# A nanobody on the helical face of a sugar kinase

On a helix of bacterial UDP-N-acetylglucosamine kinase, a glutamate holds its negative charge right beside an oily patch of phenylalanine and leucine. This mixed surface is the target for a nanobody of 122 residues.

Target sequence: MSDPVLHLLAGPNGAGKSTFNARVLSPVTHLPFVNADEIAHARWPGTESVHAYDASKVAAGLRAEFLSARSSFVTETVFSHESKVELVQSAVSAGYLVTLHVIAIPVETAVARVRNRVDQGGHSVPEAKIRERYDRLWPLLRSAIEMVDRAQVYDNSSARRPFRTIARFDRGHLLGQADWPTWLPSALCS

Starting nanobody: EVQLVESGGGVVQPGRSLRLSCAASGFPIADYYIHWVRQAPGKGLEWIGNINVALRINYNPSLKSLVTISRDDSTNTLYLQMNSLRAEDTAIYYCARGPGYSAGLLGKFTSWGKGTLVTVSS

The predicted pose of the binder on its target:
Amino acid sequence: MSDPVLHLLAGPNGAGKSTFNARVLSPVTHLPFVNADEIAHARWPGTESVHAYDASKVAAGLRAEFLSARSSFVTETVFSHESKVELVQSAVSAGYLVTLHVIAIPVETAVARVRNRVDQGGHSVPEAKIRERYDRLWPLLRSAIEMVDRAQVYDNSSARRPFRTIARFDRGHLLGQADWPTWLPSALCS
Amino acid sequence: EVQLVESGGGVVQPGRSLRLSCAASGFPIADYYIHWVRQAPGKGLEWIGNINVALRINYNPSLKSLVTISRDDSTNTLYLQMNSLRAEDTAIYYCARGPGYSAGLLGKFTSWGKGTLVTVSS
């Protein structure tokens, strides 16, 4: 009986987590994708922002059902709250092979990309909230890297080189050298 | 109490169409993956397809052209439309709640209905 697999996509608002799943993971894994934004769009088209909390609750319930059944899946999160460290702990305790994909962009890029979505009629996230989550997520992600079977960090700040690999970890140990951009917070790089 | 109740089965002539229903109670059907599965006499379980929480519908490739799955959230009901029925479609048809599907994981579905019998006979 093979171990269940969890691919966890993490990074700030606007990082490109759903795009990463569509382009990189889904073509090779064919795993279910538990995504709150996708749920909001399907269930509440045109009123997604009003129902963001409802969609998040549905996603959380689904993740719990997958973990209880030891069924493989992909999910995503900004990873700015300790409950997400608890999610990783639960998956590891349930015997999952956990791969963490960290998608990094500069904070000003995150703010700009979210602002552009609002200008295009998308969901509004207050800039102060984006910055608060940005500051909180990096130390939490560093902790998660120590807990998971594999982690890989990507730079998605450039459209010309999307999802450029900048670091790889095996069970918390850096493989070879990392190519840390100067803008990446030291909490992740130490 | 989580409950799934299938209905719409019966005896039908070859070449006809049939629509099965799965009424859910105790949970909102829209919040979970719900599956159709069948078991022909003397055979194992065969997964037909599912609908997920984002309204994506997935089918067993061998049955994709023969069936259509739909869901009505206002009545908390899942449907299976079957067309051009043949004797080999004779089976007990179940709906089940569970996480996503892979070929080895039918036994991990958490709730099952009692099934509805479809007999295709001239």

All structures and binding outcomes here come from computation, and none has been measured. Residues are numbered sequentially along each chain, not by an antibody scheme. Each mutant carries one substitution and is compared with the parent sequence, meaning the best design so far.

## The target's E65 and the rim of the site

Q: In the binder's CDR1 loop, Y32 rests against the target's E65. How does Y to R at position 32 rate as a change to binding?

A: Beneficial, the prediction says. R32 forms a salt bridge with E65 and also lies against target G61. A long, positive side chain probably suits this acidic spot better than an aromatic ring. This mutant becomes the parent sequence.

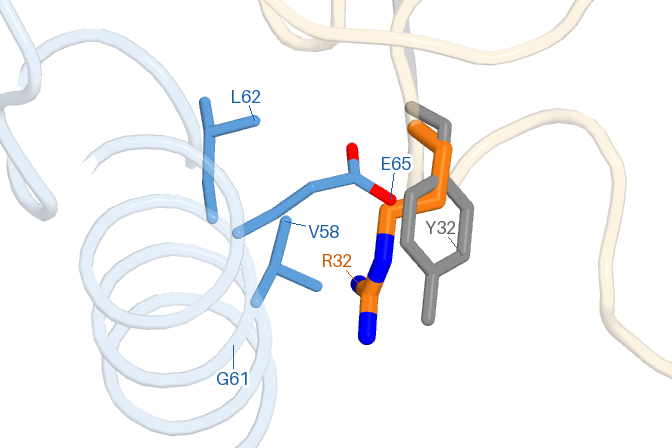
Y to R at position 32, with the old side chain in gray, the new one in orange, and target V58, G61, L62 and E65 in blue. Throughout, dashed lines are the polar contacts of just the one model drawn; only those that persist from model to model count as bonds in the text.

Q: R56, in the binder's CDR2, only grazes target E38. Is binding gained or reduced with R to H at position 56?

A: Neither; predicted binding is about the same. Histidine grazes E38 too, so little seems to be at stake. The parent sequence keeps R56.

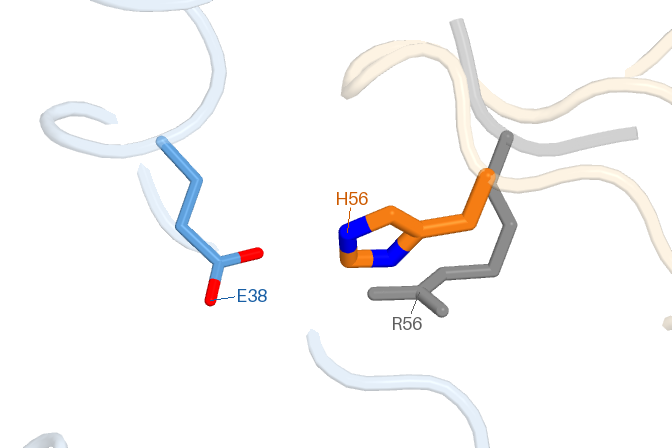
R to H at position 56, beside target E38.

Q: Binder R32 touches target G61 and pairs with E65. Is R to H at position 32 affinity-enhancing, affinity-reducing or neutral?

A: Strongly affinity-reducing, as modelled. The nanobody can no longer be placed reliably on the target. Histidine is shorter and mostly uncharged, so it presumably cannot replace the salt bridge. R32 stays.

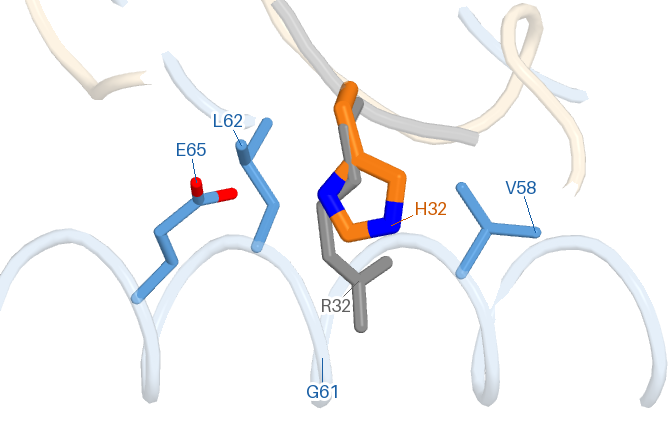
R to H at position 32, with target V58, G61, L62 and E65.

Q: Y101, in the binder's CDR3, leans on target P32. With Y to N at position 101, would binding get stronger?

A: Yes, it is predicted to get stronger. Yet N101 only brushes P32, and binder K108 loses its hydrogen bond to the backbone of target A69. The contacts do not explain the gain. N101 is carried forward alongside R32.

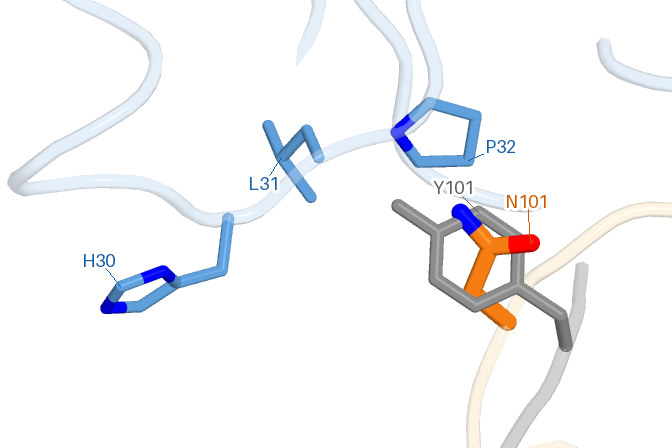
Y to N at position 101, near target H30, L31 and P32.

## Around the target's I39 and L62

Q: Binder V53 nestles against the hydrophobic target residues I39 and L62. What is the binding outcome of V to I at position 53?

A: Impaired binding is predicted. Isoleucine touches the same residues, but binder R32 loses contact with target G61, and binder K108 with target S71. The extra bulk may nudge the nanobody out of its seat. Valine is retained.

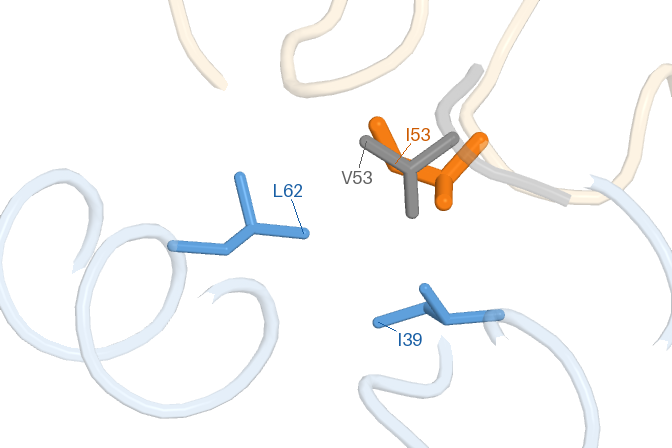
V to I at position 53, against target I39 and L62.

Q: Back in CDR1, R32 lies along target G61 and bridges to E65. How does R to N at position 32 rate?

A: Very harmful, by the prediction, which yields no dependable bound arrangement. Like histidine, asparagine lacks arginine's reach and charge. Since tyrosine does support a bound structure here, size may matter as well as charge. The parent sequence is unchanged.

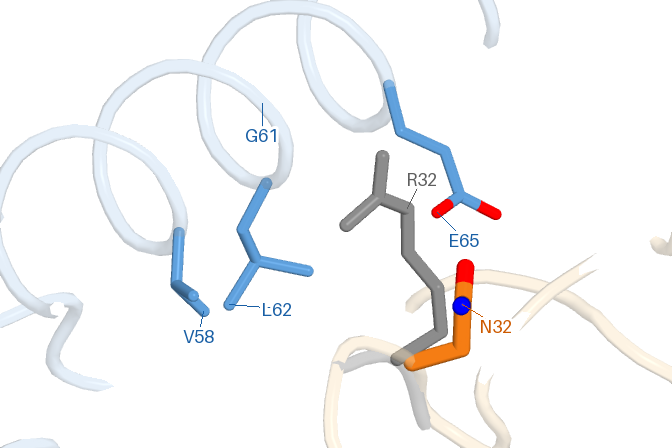
R to N at position 32, with target V58, G61, L62 and E65.

Q: The binder's small A54 sits against target E38. Is binding gained or reduced with A to H at position 54?

A: Reduced, in the model. H54 touches target E38 and I39 and forms a hydrogen bond to the backbone of F33, while binder K108 stops nestling against target R70. Fitting the ring in may cost more than its new contacts return, so A54 stays.

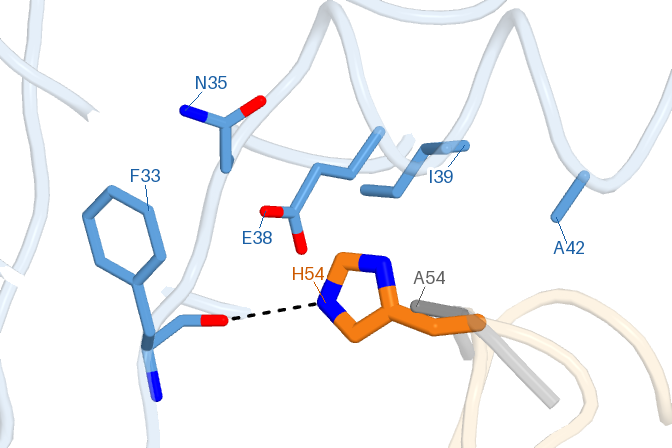
A to H at position 54, among target F33, N35, E38, I39 and A42.

Q: Binder V53 still meets target I39 and L62. Does V to P at position 53 enhance affinity, reduce it or leave it alone?

A: It enhances predicted affinity. Proline keeps those contacts and adds target V58, and neighbouring binder A54 now reaches I39. Its compact, rigid ring may set the loop in a shape that fits the patch more closely. P53 joins the parent sequence.

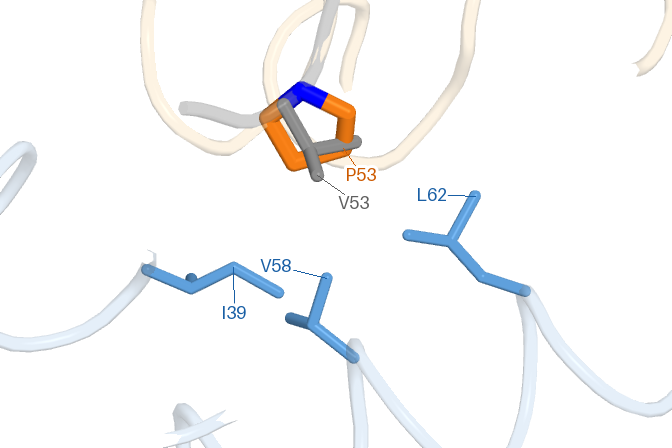
V to P at position 53, with target I39, V58 and L62.

Q: Binder N52 makes no consistent contact with the target. If the binder carried N to D at position 52, would it bind more strongly?

A: No, binding is expected to stay about the same. D52 finds no regular partner either, which may be why the added charge matters little. Binder A54 loses touch with target I39 at no evident cost. N52 remains.

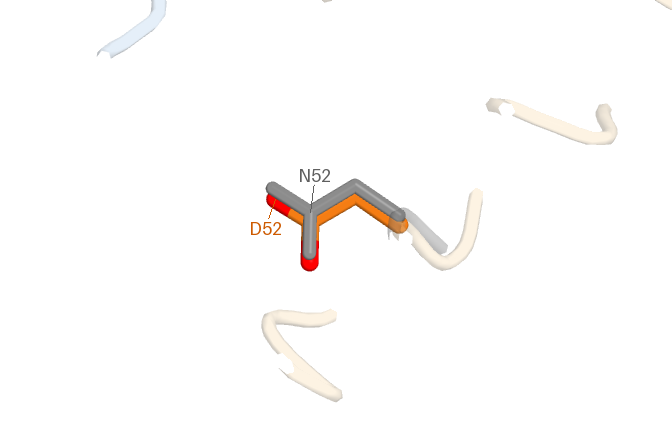
N to D at position 52, with no target residue near enough to draw.

## The flanks, from the target's A69 to R43

Q: P99, in the binder's CDR3, fits against target E65, F66, A69 and S71. How would you characterise binding after P to I at position 99?

A: Impaired, as computed. Isoleucine loses A69 while keeping the other contacts. It also removes proline's constraint on the backbone, which plausibly holds this loop against the end of the helix. The parent sequence keeps P99.

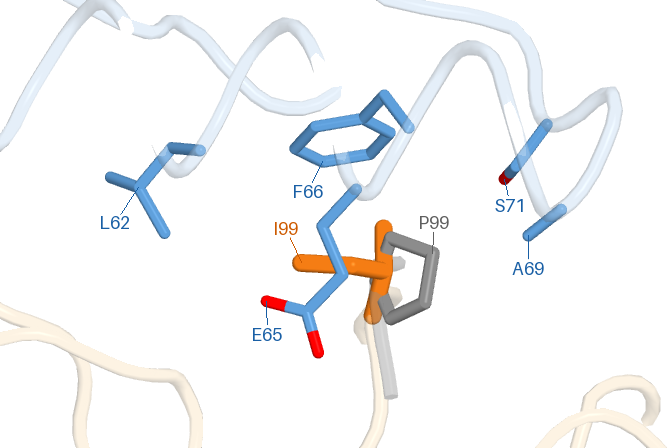
P to I at position 99, with target L62, E65, F66, A69 and S71.

Q: In the current parent sequence, R56 forms a salt bridge with target E38. How does R to K at position 56 rate?

A: Neutral, most likely, going by the prediction. Lysine makes the same salt bridge, suggesting that either positive side chain serves. The substitution is not carried forward.

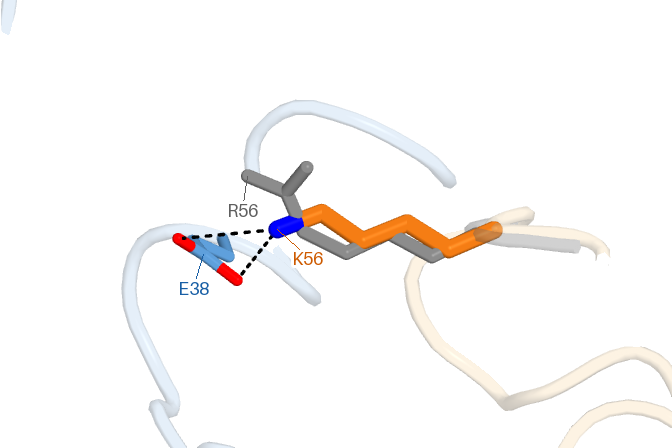
R to K at position 56, beside target E38.

Q: Binder A30 touches target R43 and hydrogen bonds to it through its own backbone. Is binding gained or reduced with A to D at position 30?

A: Predicted binding is reduced. D30 keeps those interactions and adds a salt bridge with R43, so the contacts alone do not account for the drop. Binder D31 already pairs with R43, and crowding in another negative charge may be costly. A30 stays.

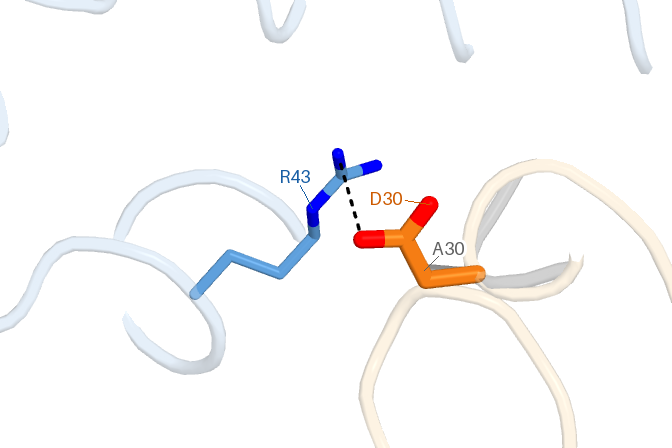
A to D at position 30, beside target R43.

Q: Binder L55 rests on target A42. Would you class L to M at position 55 as affinity-enhancing, affinity-reducing or neutral?

A: Neutral, in the model. Methionine covers A42 as leucine does, and their similar size and oily character probably make them interchangeable here. L55 is retained.

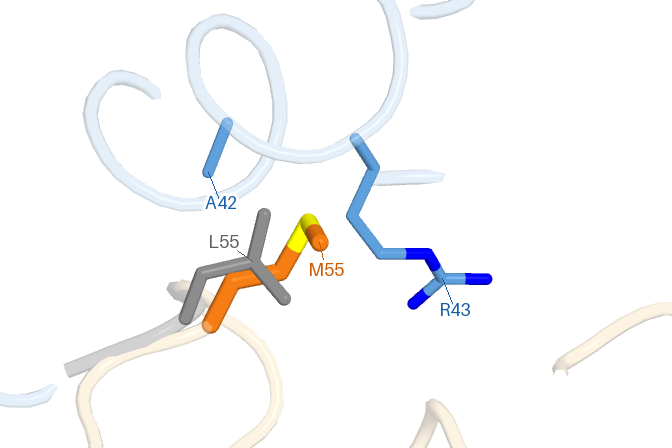
L to M at position 55, near target A42 and R43.

## CDR2 and CDR3 against the helices

Q: Binder P53 is tucked against target I39, V58 and L62. With P to F at position 53, would binding get stronger?

A: No, it is predicted to weaken sharply. Phenylalanine keeps I39 and L62 but loses V58, and binder A54 comes away from I39. Together with the isoleucine result, this suggests a space too tight for larger hydrophobic side chains. P53 stays.

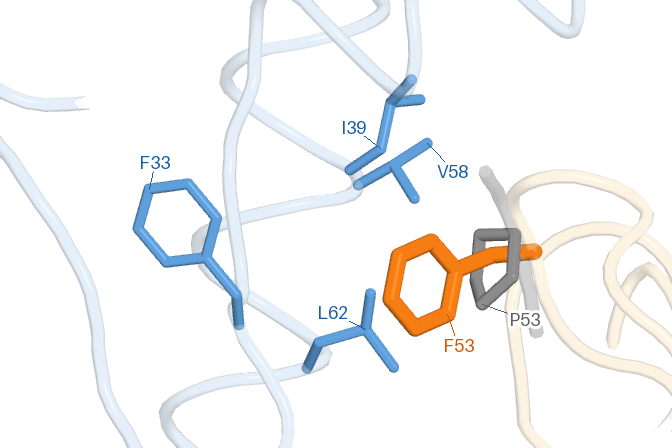
P to F at position 53, with target F33, I39, V58 and L62.

Q: Binder G100 lightly skims target P32, F66 and S71. What is the binding outcome of G to K at position 100?

A: Severely impaired binding is predicted. The nanobody shifts on the target, and K100 finds no lasting contact. Binder P99 loses target E65, and binder K108 loses its hydrogen bond to the backbone of target R70. The loop probably needs glycine's small size or backbone freedom, and G100 is kept.

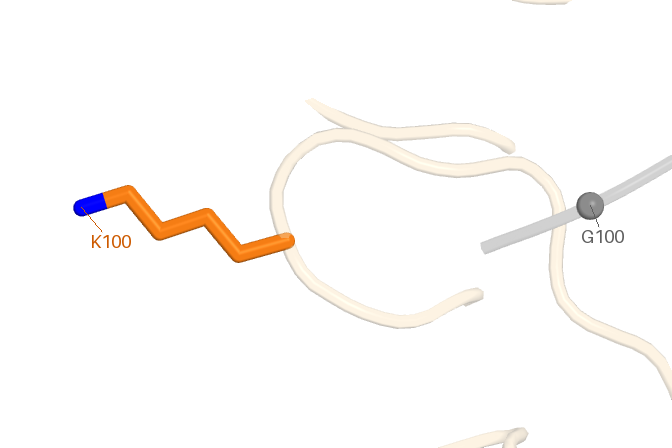
G to K at position 100, with the old binder overlaid on the new pose and no target residue near enough to draw.

## The whole interface

The best design overall combines Y to R at position 32, V to P at position 53 and Y to N at position 101. Its predicted binding is far better than the starting nanobody's, and its interface is modelled with confidence.

Final nanobody: EVQLVESGGGVVQPGRSLRLSCAASGFPIADRYIHWVRQAPGKGLEWIGNINPALRINYNPSLKSLVTISRDDSTNTLYLQMNSLRAEDTAIYYCARGPGNSAGLLGKFTSWGKGTLVTVSS

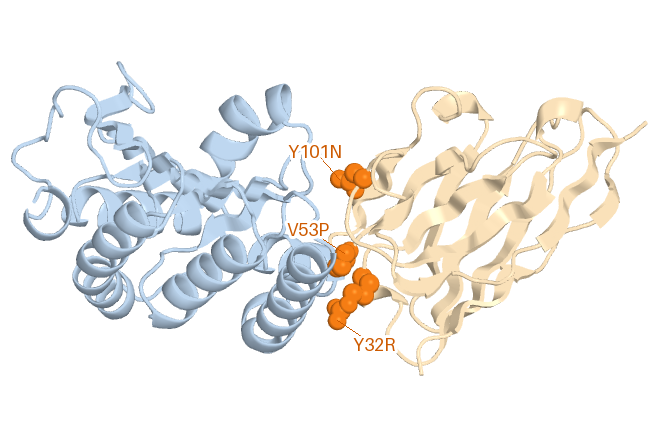
The final complex, with the target in pale blue, the binder in pale orange, and side chains that differ from the start as orange spheres.

In CDR1, the predictions favor a long, positive arginine at position 32. Its salt bridge with target E65 appears when it is introduced, although in the final model it only lies against G61, while binder R97 pairs with E65. Binder A30 and D31 hold target R43, and binder Y33 covers target P32, L62 and F66. Positions 31, 33 and 97 are never varied, so their roles rest on contacts alone.

In CDR2, the predictions favor compact residues near target I39: proline at position 53 and alanine at 54. The next positions are more tolerant, accepting leucine or methionine at 55 and arginine or lysine at 56. In CDR3, they favor proline at 99, glycine at 100 and asparagine over tyrosine at 101, with binder K108 reaching the backbone of target R70.

The predictions argue against shorter, neutral side chains at position 32, added bulk at 53, 54 or 100, and aspartate at 30. On this surface, a new hydrogen bond or salt bridge appears to count for less than the fit of the loops as a whole.